Engineer: The target is adenosylcobinamide kinase from Leptospira: MARMIFISGGCRSGKSKFALEQAGKEEGEKIFLATCPNIDEEMNSRIERHKQERKGWRTIEEEIELSQIFSDLPPGSVIILDCLSLWINNLMYRSSGSLTQDEVQALSLNLANSIQASNAKSVFIVTNEVGMGLVPENREGRTFRDLLGICNQAIALSSQEAYFLVSGLSISLKPKPENAI

The starting nanobody, numbered sequentially, is: QVQLVESGGGSVQAGGSLRLSCAASGRSIERLAVAWFRQAPGKERENVAVISAGGFQTYYAESVKGRFTISRDNAKNTVYLQMNSLKPEDTAVYYCAAMGRYEGGEALEEDIDYWGQGTQVTVSS

Predicted structure:
Amino acid sequence: MARMIFISGGCRSGKSKFALEQAGKEEGEKIFLATCPNIDEEMNSRIERHKQERKGWRTIEEEIELSQIFSDLPPGSVIILDCLSLWINNLMYRSSGSLTQDEVQALSLNLANSIQASNAKSVFIVTNEVGMGLVPENREGRTFRDLLGICNQAIALSSQEAYFLVSGLSISLKPKPENAI
Amino acid sequence: QVQLVESGGGSVQAGGSLRLSCAASGRSIERLAVAWFRQAPGKERENVAVISAGGFQTYYAESVKGRFTISRDNAKNTVYLQMNSLKPEDTAVYYCAAMGRYEGGEALEEDIDYWGQGTQVTVSS
Repeated sequence: MARMIFISGGCRSGKSKFALEQAGKEEGEKIFLATCPNIDEEMNSRIERHKQERKGWRTIEEEIELSQIFSDLPPGSVIILDCLSLWINNLMYRSSGSLTQDEVQALSLNLANSIQASNAKSVFIVTNEVGMGLVPENREGRTFRDLLGICNQAIALSSQEAYFLVSGLSISLKPKPENAI
Repeated sequence: QVQLVESGGGSVQAGGSLRLSCAASGRSIERLAVAWFRQAPGKERENVAVISAGGFQTYYAESVKGRFTISRDNAKNTVYLQMNSLKPEDTAVYYCAAMGRYEGGEALEEDIDYWGQGTQVTVSS
């Protein structure tokens, strides 16, 4: 059963760097599962993925059908899923804004089940924290915030470890950190 | 390759309105987040608004919140910035910018994949 590690934080929190560092410490085939659309070789995101491929990471690009990816992974592989925030945005885009909370809940639980049932050893799941910010003024922004929140809660609940990144520093949310003396 | 061309700049008196357009060519930008930046004389370039790939997230700098509205029309491969209640301090060159990875909040120049050449906005008192 694959171990799930949930990594959340705001913009510029260091969450992607943290995921790379933690996954890099593990043995196994390294796979970067990217949800960001790839439309040009010169994009910063594509350039960064090329750098990781030179370091031995294989990239799989999938914007929508994440659960299907986990059905055919190499045994013992180490996966970074980057990221749930873009996944939810892609789903909303595909649905022309009609995506419901119940649908996101079901998709998120299906994703968690697919990860746990996969041949992967560890899956590091990166996402954006949206519940601590200002409430968006428009309906579409409020909907995105709510849908991503539902997804994050479902995935975090299913995860064995959870970290919150702030200013490049990590806080362990699950398991609870030991008190310093 | 994506090419971004801004238009709609010009001169207006304080309190007036302008609508900037950012037309993309080469490829569709429907899958890209698009930002507007501005650079006033003697100042660093700053992000004033962002709209996500599906239009489901927006960001506005505090200095323009409530006065500026960013929107997109993917059928026309175009993003707009509606600027109302313009002030002399809004005088700047306005740049359209696009990025493939956007997680919300303020856009930074280091995250931008494509830049337009800019259009001048001048607000006289």

Analyst: All structures and outcomes here are computed predictions, untested by experiment.

Engineer: Does the binder edit R31Y compromise recognition of the target?

Analyst: Yes, predicted recognition is badly compromised. In CDR1, R31 lies against target P37, I39 and Y93 and forms a salt bridge with target E63. The variant has no reliable placement, perhaps because tyrosine cannot pair with that negative charge. The starting design remains our reference, the best so far.

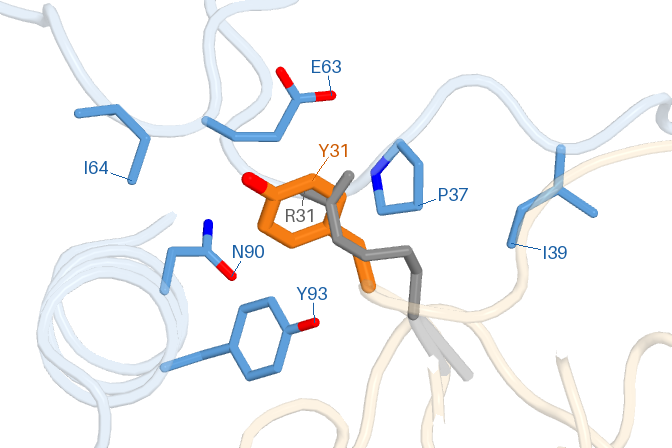
R31Y near target P37, I39, E63 and Y93, with the old side chain gray, the new one orange and target residues blue. Throughout, dashed lines are the polar contacts of just the one model drawn; the text follows the consensus of the predictions, so the two can differ.

Engineer: Would D111E likely compromise the binder's hold?

Analyst: Unlikely; the predicted hold stays about the same. Either acid at this CDR3 position forms a salt bridge with target R12, so the extra length seems tolerated. The reference keeps D111.

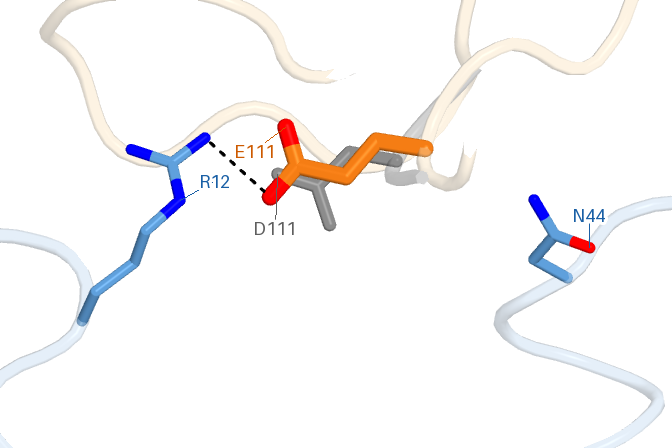
D111E beside target R12 and N44.

Engineer: Does L32S make this a better or a worse binder?

Analyst: A better binder, by prediction. In CDR1, L32 rests against target I39, while serine only grazes it. The contacts don't explain the gain, but L32S joins the reference.

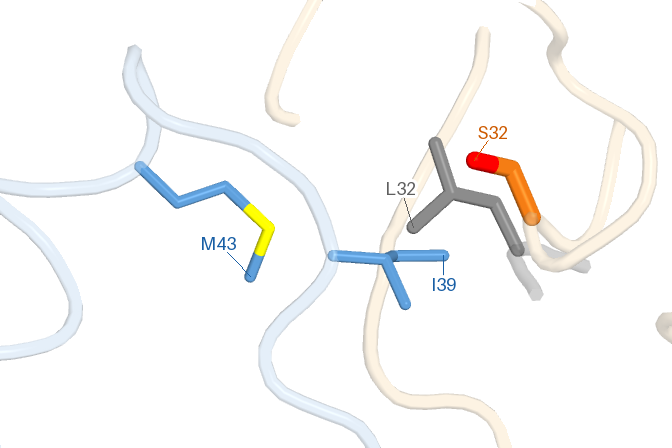
L32S with target I39 and M43.

Engineer: Does D111Q push affinity up or down?

Analyst: Predicted affinity goes sharply down, and no dependable binding arrangement emerges. Glutamine is about the size of the tolerated glutamate but neutral, which suggests that the charge facing target R12 is what matters.

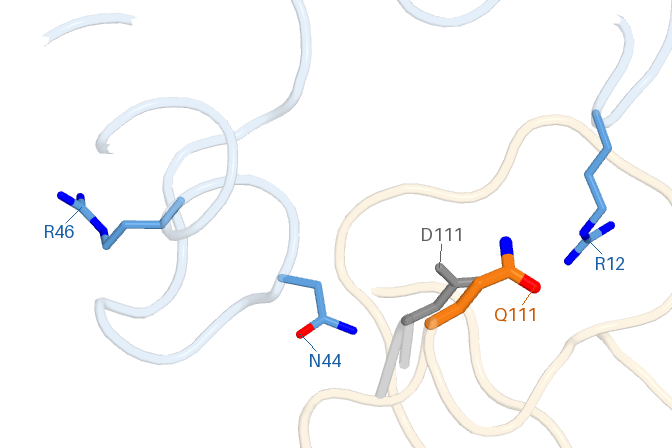
D111Q near target R12, N44 and R46.

Engineer: If we swap in E103L, does the binder hold on any differently?

Analyst: Yes, it is predicted to lose much of its hold. In CDR3, E103 forms a salt bridge with target K15, and its backbone hydrogen-bonds to target N128. The leucine variant cannot be placed with confidence. Pairing with K15 probably outweighs any repulsion from the target's nearby D82.

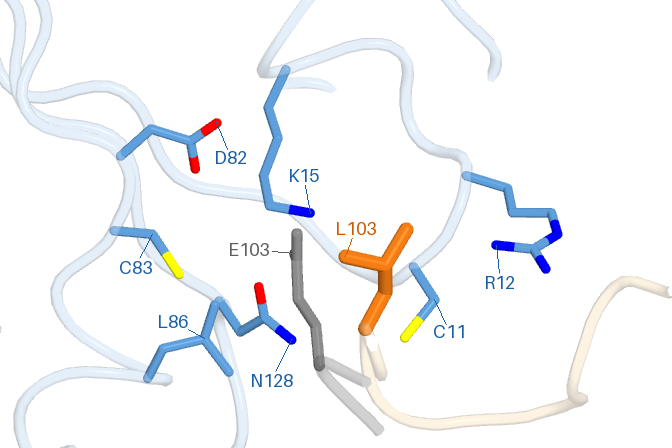
E103L laid onto the earlier design's pose, with target K15, D82 and N128.

Engineer: What happens to binding when the binder carries R31M?

Analyst: Predicted binding deteriorates severely, with no convincing pose. Methionine is long and flexible like arginine, but cannot form the salt bridge to target E63. As with tyrosine, nonpolar bulk seems insufficient.

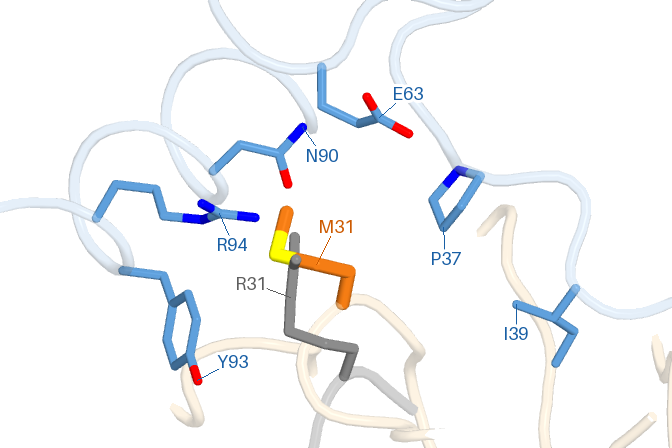
R31M among target P37, I39, E63 and Y93.

Engineer: Does F56L compromise recognition?

Analyst: Yes, modelled recognition suffers greatly. In CDR2, F56 sits against target M92, Y93 and E140, while the variant finds no trustworthy placement. Leucine is also hydrophobic, so this patch may need the ring's broad, flat face.

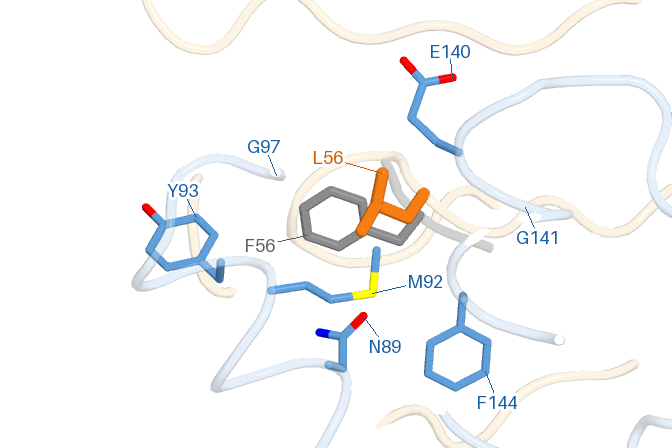
F56L laid onto the earlier design's pose, with target M92, Y93 and E140.

Engineer: Would G104I likely weaken the hold?

Analyst: Yes, the hold is expected to weaken. In CDR3, G104 only brushes target C11, whereas isoleucine packs against target V130. However, binder D111 loses its salt bridge to target R12, and binder E103 bonds to target N128 through its side chain instead of its backbone. The added bulk may shift the loop, and the reference keeps glycine.

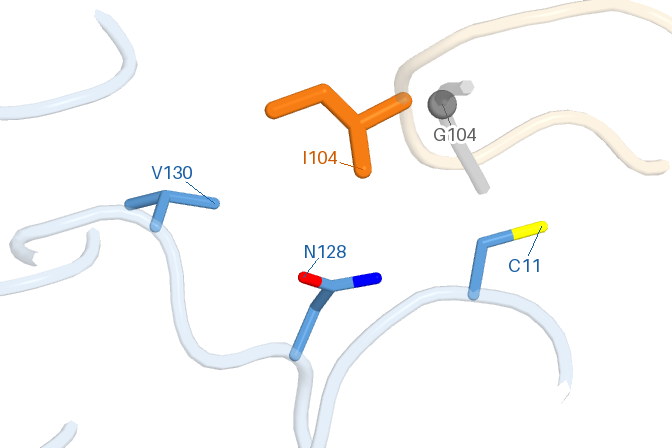
G104I with target C11, N128 and V130.

Engineer: Is the binder better or worse with A53Y?

Analyst: Far better, as predicted. In CDR2, A53 scarcely reaches target N89. Tyrosine nestles against target P37, N89, N90 and Y93, hydrogen-bonds to N90, and bonds through its backbone to N89. It appears to fill unused space with a side chain suited to both nonpolar and polar neighbors. A53Y joins L32S in the reference.

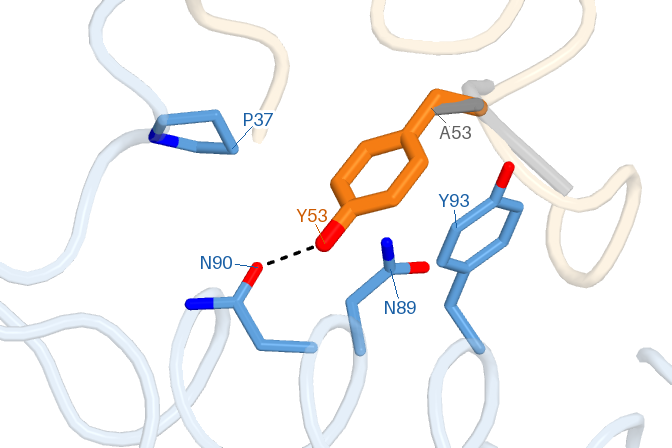
A53Y among target P37, N89, N90 and Y93.

Engineer: Do S32Y and L108V together move affinity up or down?

Analyst: Predicted affinity goes up. Y32 restores packing against target I39 and adds a hydrogen bond to target D40, which the original leucine side chain could not make. In CDR3, V108 lies against target R12 as L108 does, and binder F56 gains contact with target G97. Both edits enter the reference, though this round cannot separate their contributions.

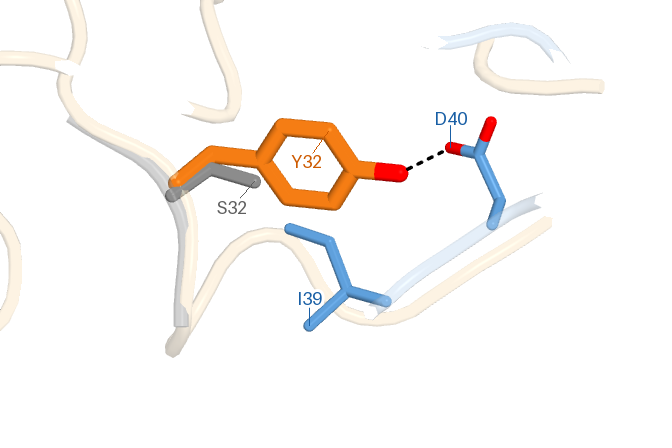
S32Y beside target I39 and D40.

Engineer: If we swap in R101Y, does the hold change?

Analyst: Yes, the modelled hold loosens. In CDR3, R101 contacts target C36, S45 and L86 and forms a salt bridge with target D82. Tyrosine trades S45 for target R46 and gives up that bridge. Binder Y53 and E110 also lose backbone hydrogen bonds. New contacts, including a bridge from binder R27 to target D40, apparently fail to compensate, so R101 stays.

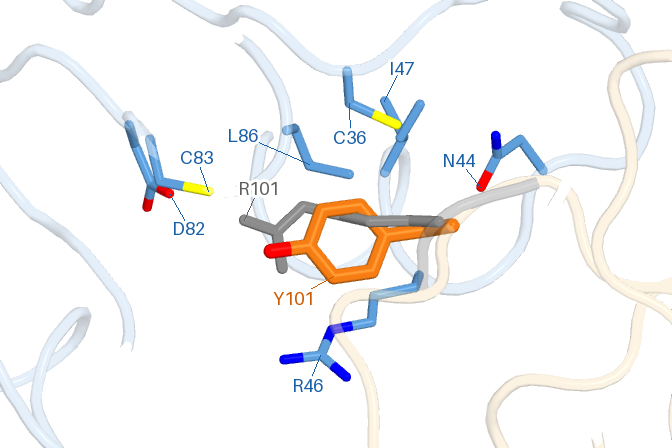
R101Y with target C36, R46, D82 and L86.

Engineer: What happens to binding with S28T?

Analyst: Predicted binding stays about level. Neither residue at this CDR1 position makes a lasting target contact, and a little extra packing elsewhere brings no clear benefit. The reference keeps serine.

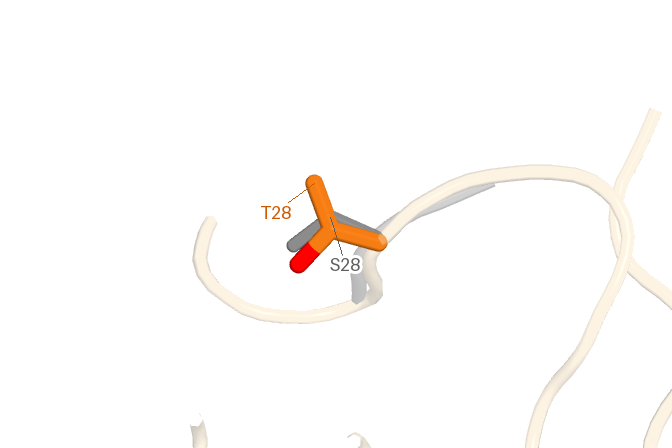
S28T, with no target residue close enough to be drawn.

Engineer: Do R101Y and D113H together compromise recognition?

Analyst: Yes, predicted recognition declines. Y101 again lacks the bridge to target D82. In CDR3, D113 hydrogen-bonds to the side chain and backbone of target N44; histidine keeps the packing against target M43 but bonds to that residue's backbone instead. Binder E110 and I112 also lose their bonds to N44, although binder D111 gains a bridge to target R46. D113H does not rescue R101Y, and neither is kept.

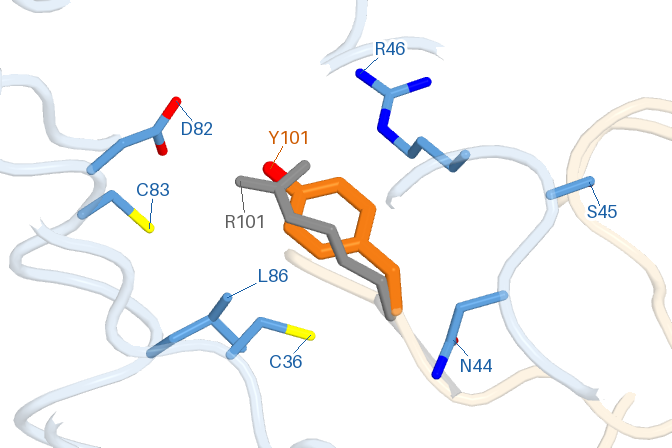
R101Y near target C36, N44, R46, D82 and L86.

Engineer: Would S52D likely compromise the hold?

Analyst: Yes, a weaker hold is predicted. In CDR2, S52 has only slight contact with target N89. Aspartate hydrogen-bonds to it, but binder Y53 loses its backbone bond to N89 while picking up other contacts there and at target N90. The new bond may come at the expense of a better arrangement, so S52 stays.

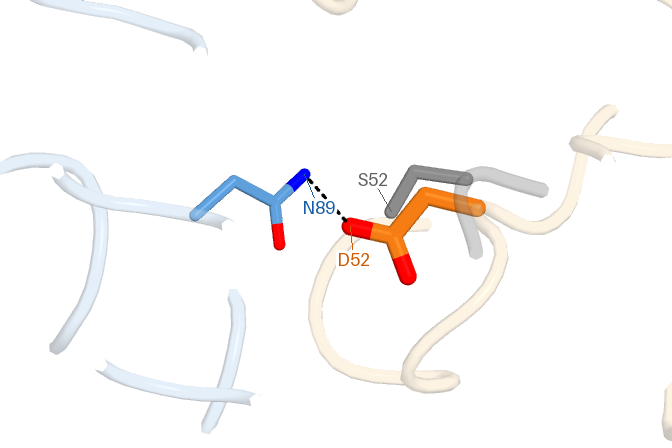
S52D beside target N89.

Engineer: Does V108T give a better or a worse binder?

Analyst: Neither; it is predicted to stay comparable. Threonine has much the same shape as valine, keeps the packing against target R12 and adds a hydrogen bond to it. The cost of taking the hydroxyl out of water may cancel that gain. The reference keeps valine.

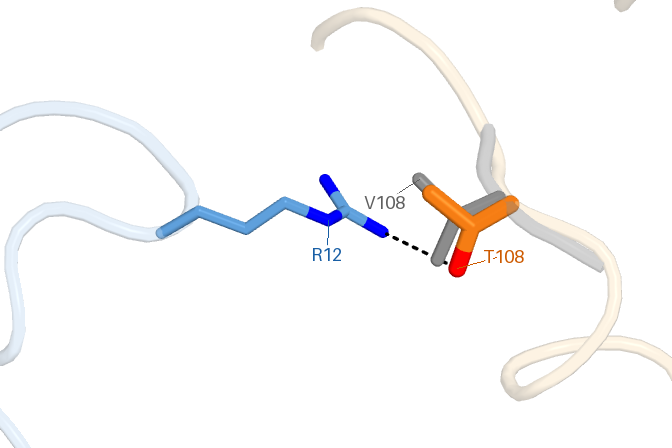
V108T beside target R12.

Engineer: Which way does Y102L push affinity?

Analyst: Far down, by prediction. Both residues at this CDR3 position merely skim target L86, so direct contact doesn't explain it. Elsewhere, binder R31 loses target P37, binder R101 loses target S45, and binder E110 loses its bond to target N44. Y102 may support the shape of the binding loops, and it stays.

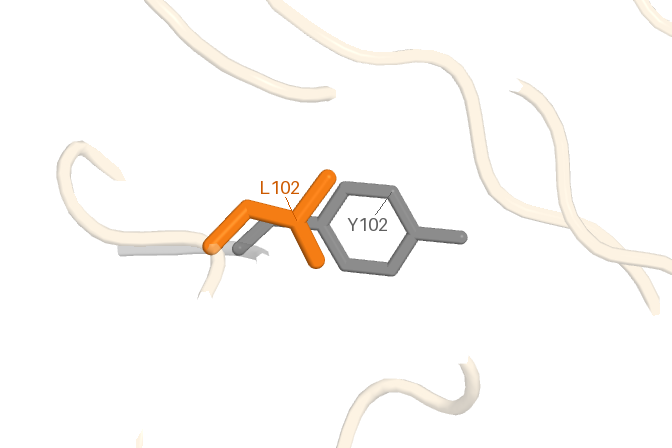
Y102L, with no target residue near enough to be shown.

Engineer: With R31G swapped in, does the binder hold on differently?

Analyst: Yes, the expected hold is much weaker, and no reliable complex emerges. Glycine removes the side chain that meets target P37, I39 and Y93 and pairs with target E63. Together with the tyrosine and methionine results, this points to a need for arginine's reach and charge.

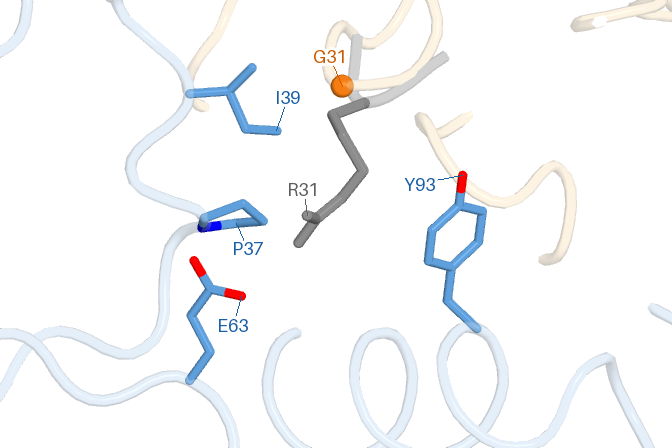
R31G with target P37, I39, E63 and Y93.

Engineer: What happens to binding when the binder carries G54A?

Analyst: Computed binding deteriorates sharply. In CDR2, G54 makes only glancing contact with target Y93, yet the alanine variant has no credible placement. The contacts don't say why; the loop may need a backbone shape that favors glycine, or lack room for a methyl group.

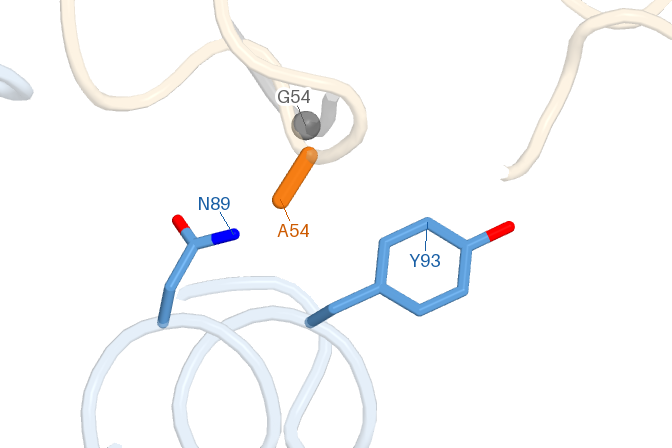
G54A near target N89 and Y93.

Engineer: Which design comes out best overall?

Analyst: The reference carrying L32Y, A53Y and L108V relative to the start. It is predicted to bind far better than the starting design, with moderate confidence in its modelled interface. Its sequence is: QVQLVESGGGSVQAGGSLRLSCAASGRSIERYAVAWFRQAPGKERENVAVISYGGFQTYYAESVKGRFTISRDNAKNTVYLQMNSLKPEDTAVYYCAAMGRYEGGEAVEEDIDYWGQGTQVTVSS

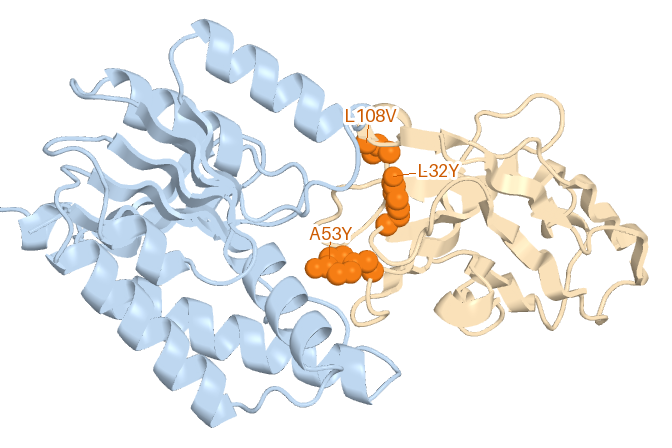
The whole final complex, with the target pale blue, the binder pale orange and side chains that differ from the start as orange spheres.

Engineer: What does this target want from a binder?

Analyst: The predictions favor complementary charges: binder R31 facing target E63, R101 facing target D82, E103 facing target K15, and either acid at 111 facing target R12. They also favor aromatic rings, with binder Y53 against target P37, N90 and Y93, and binder F56 against target M92 and Y93. Binder Y32, beside target I39 and D40, is favored in combination with V108. The best design also keeps hydrogen bonds from binder D113 and the neighboring backbone to target N44.

Binder positions 28 and 108 tolerate threonine. The predictions argue against neutralizing the paired charges, replacing binder F56 or Y102 with leucine, enlarging binder G54 or G104, or adding a contact that disturbs existing ones, as S52D appears to do.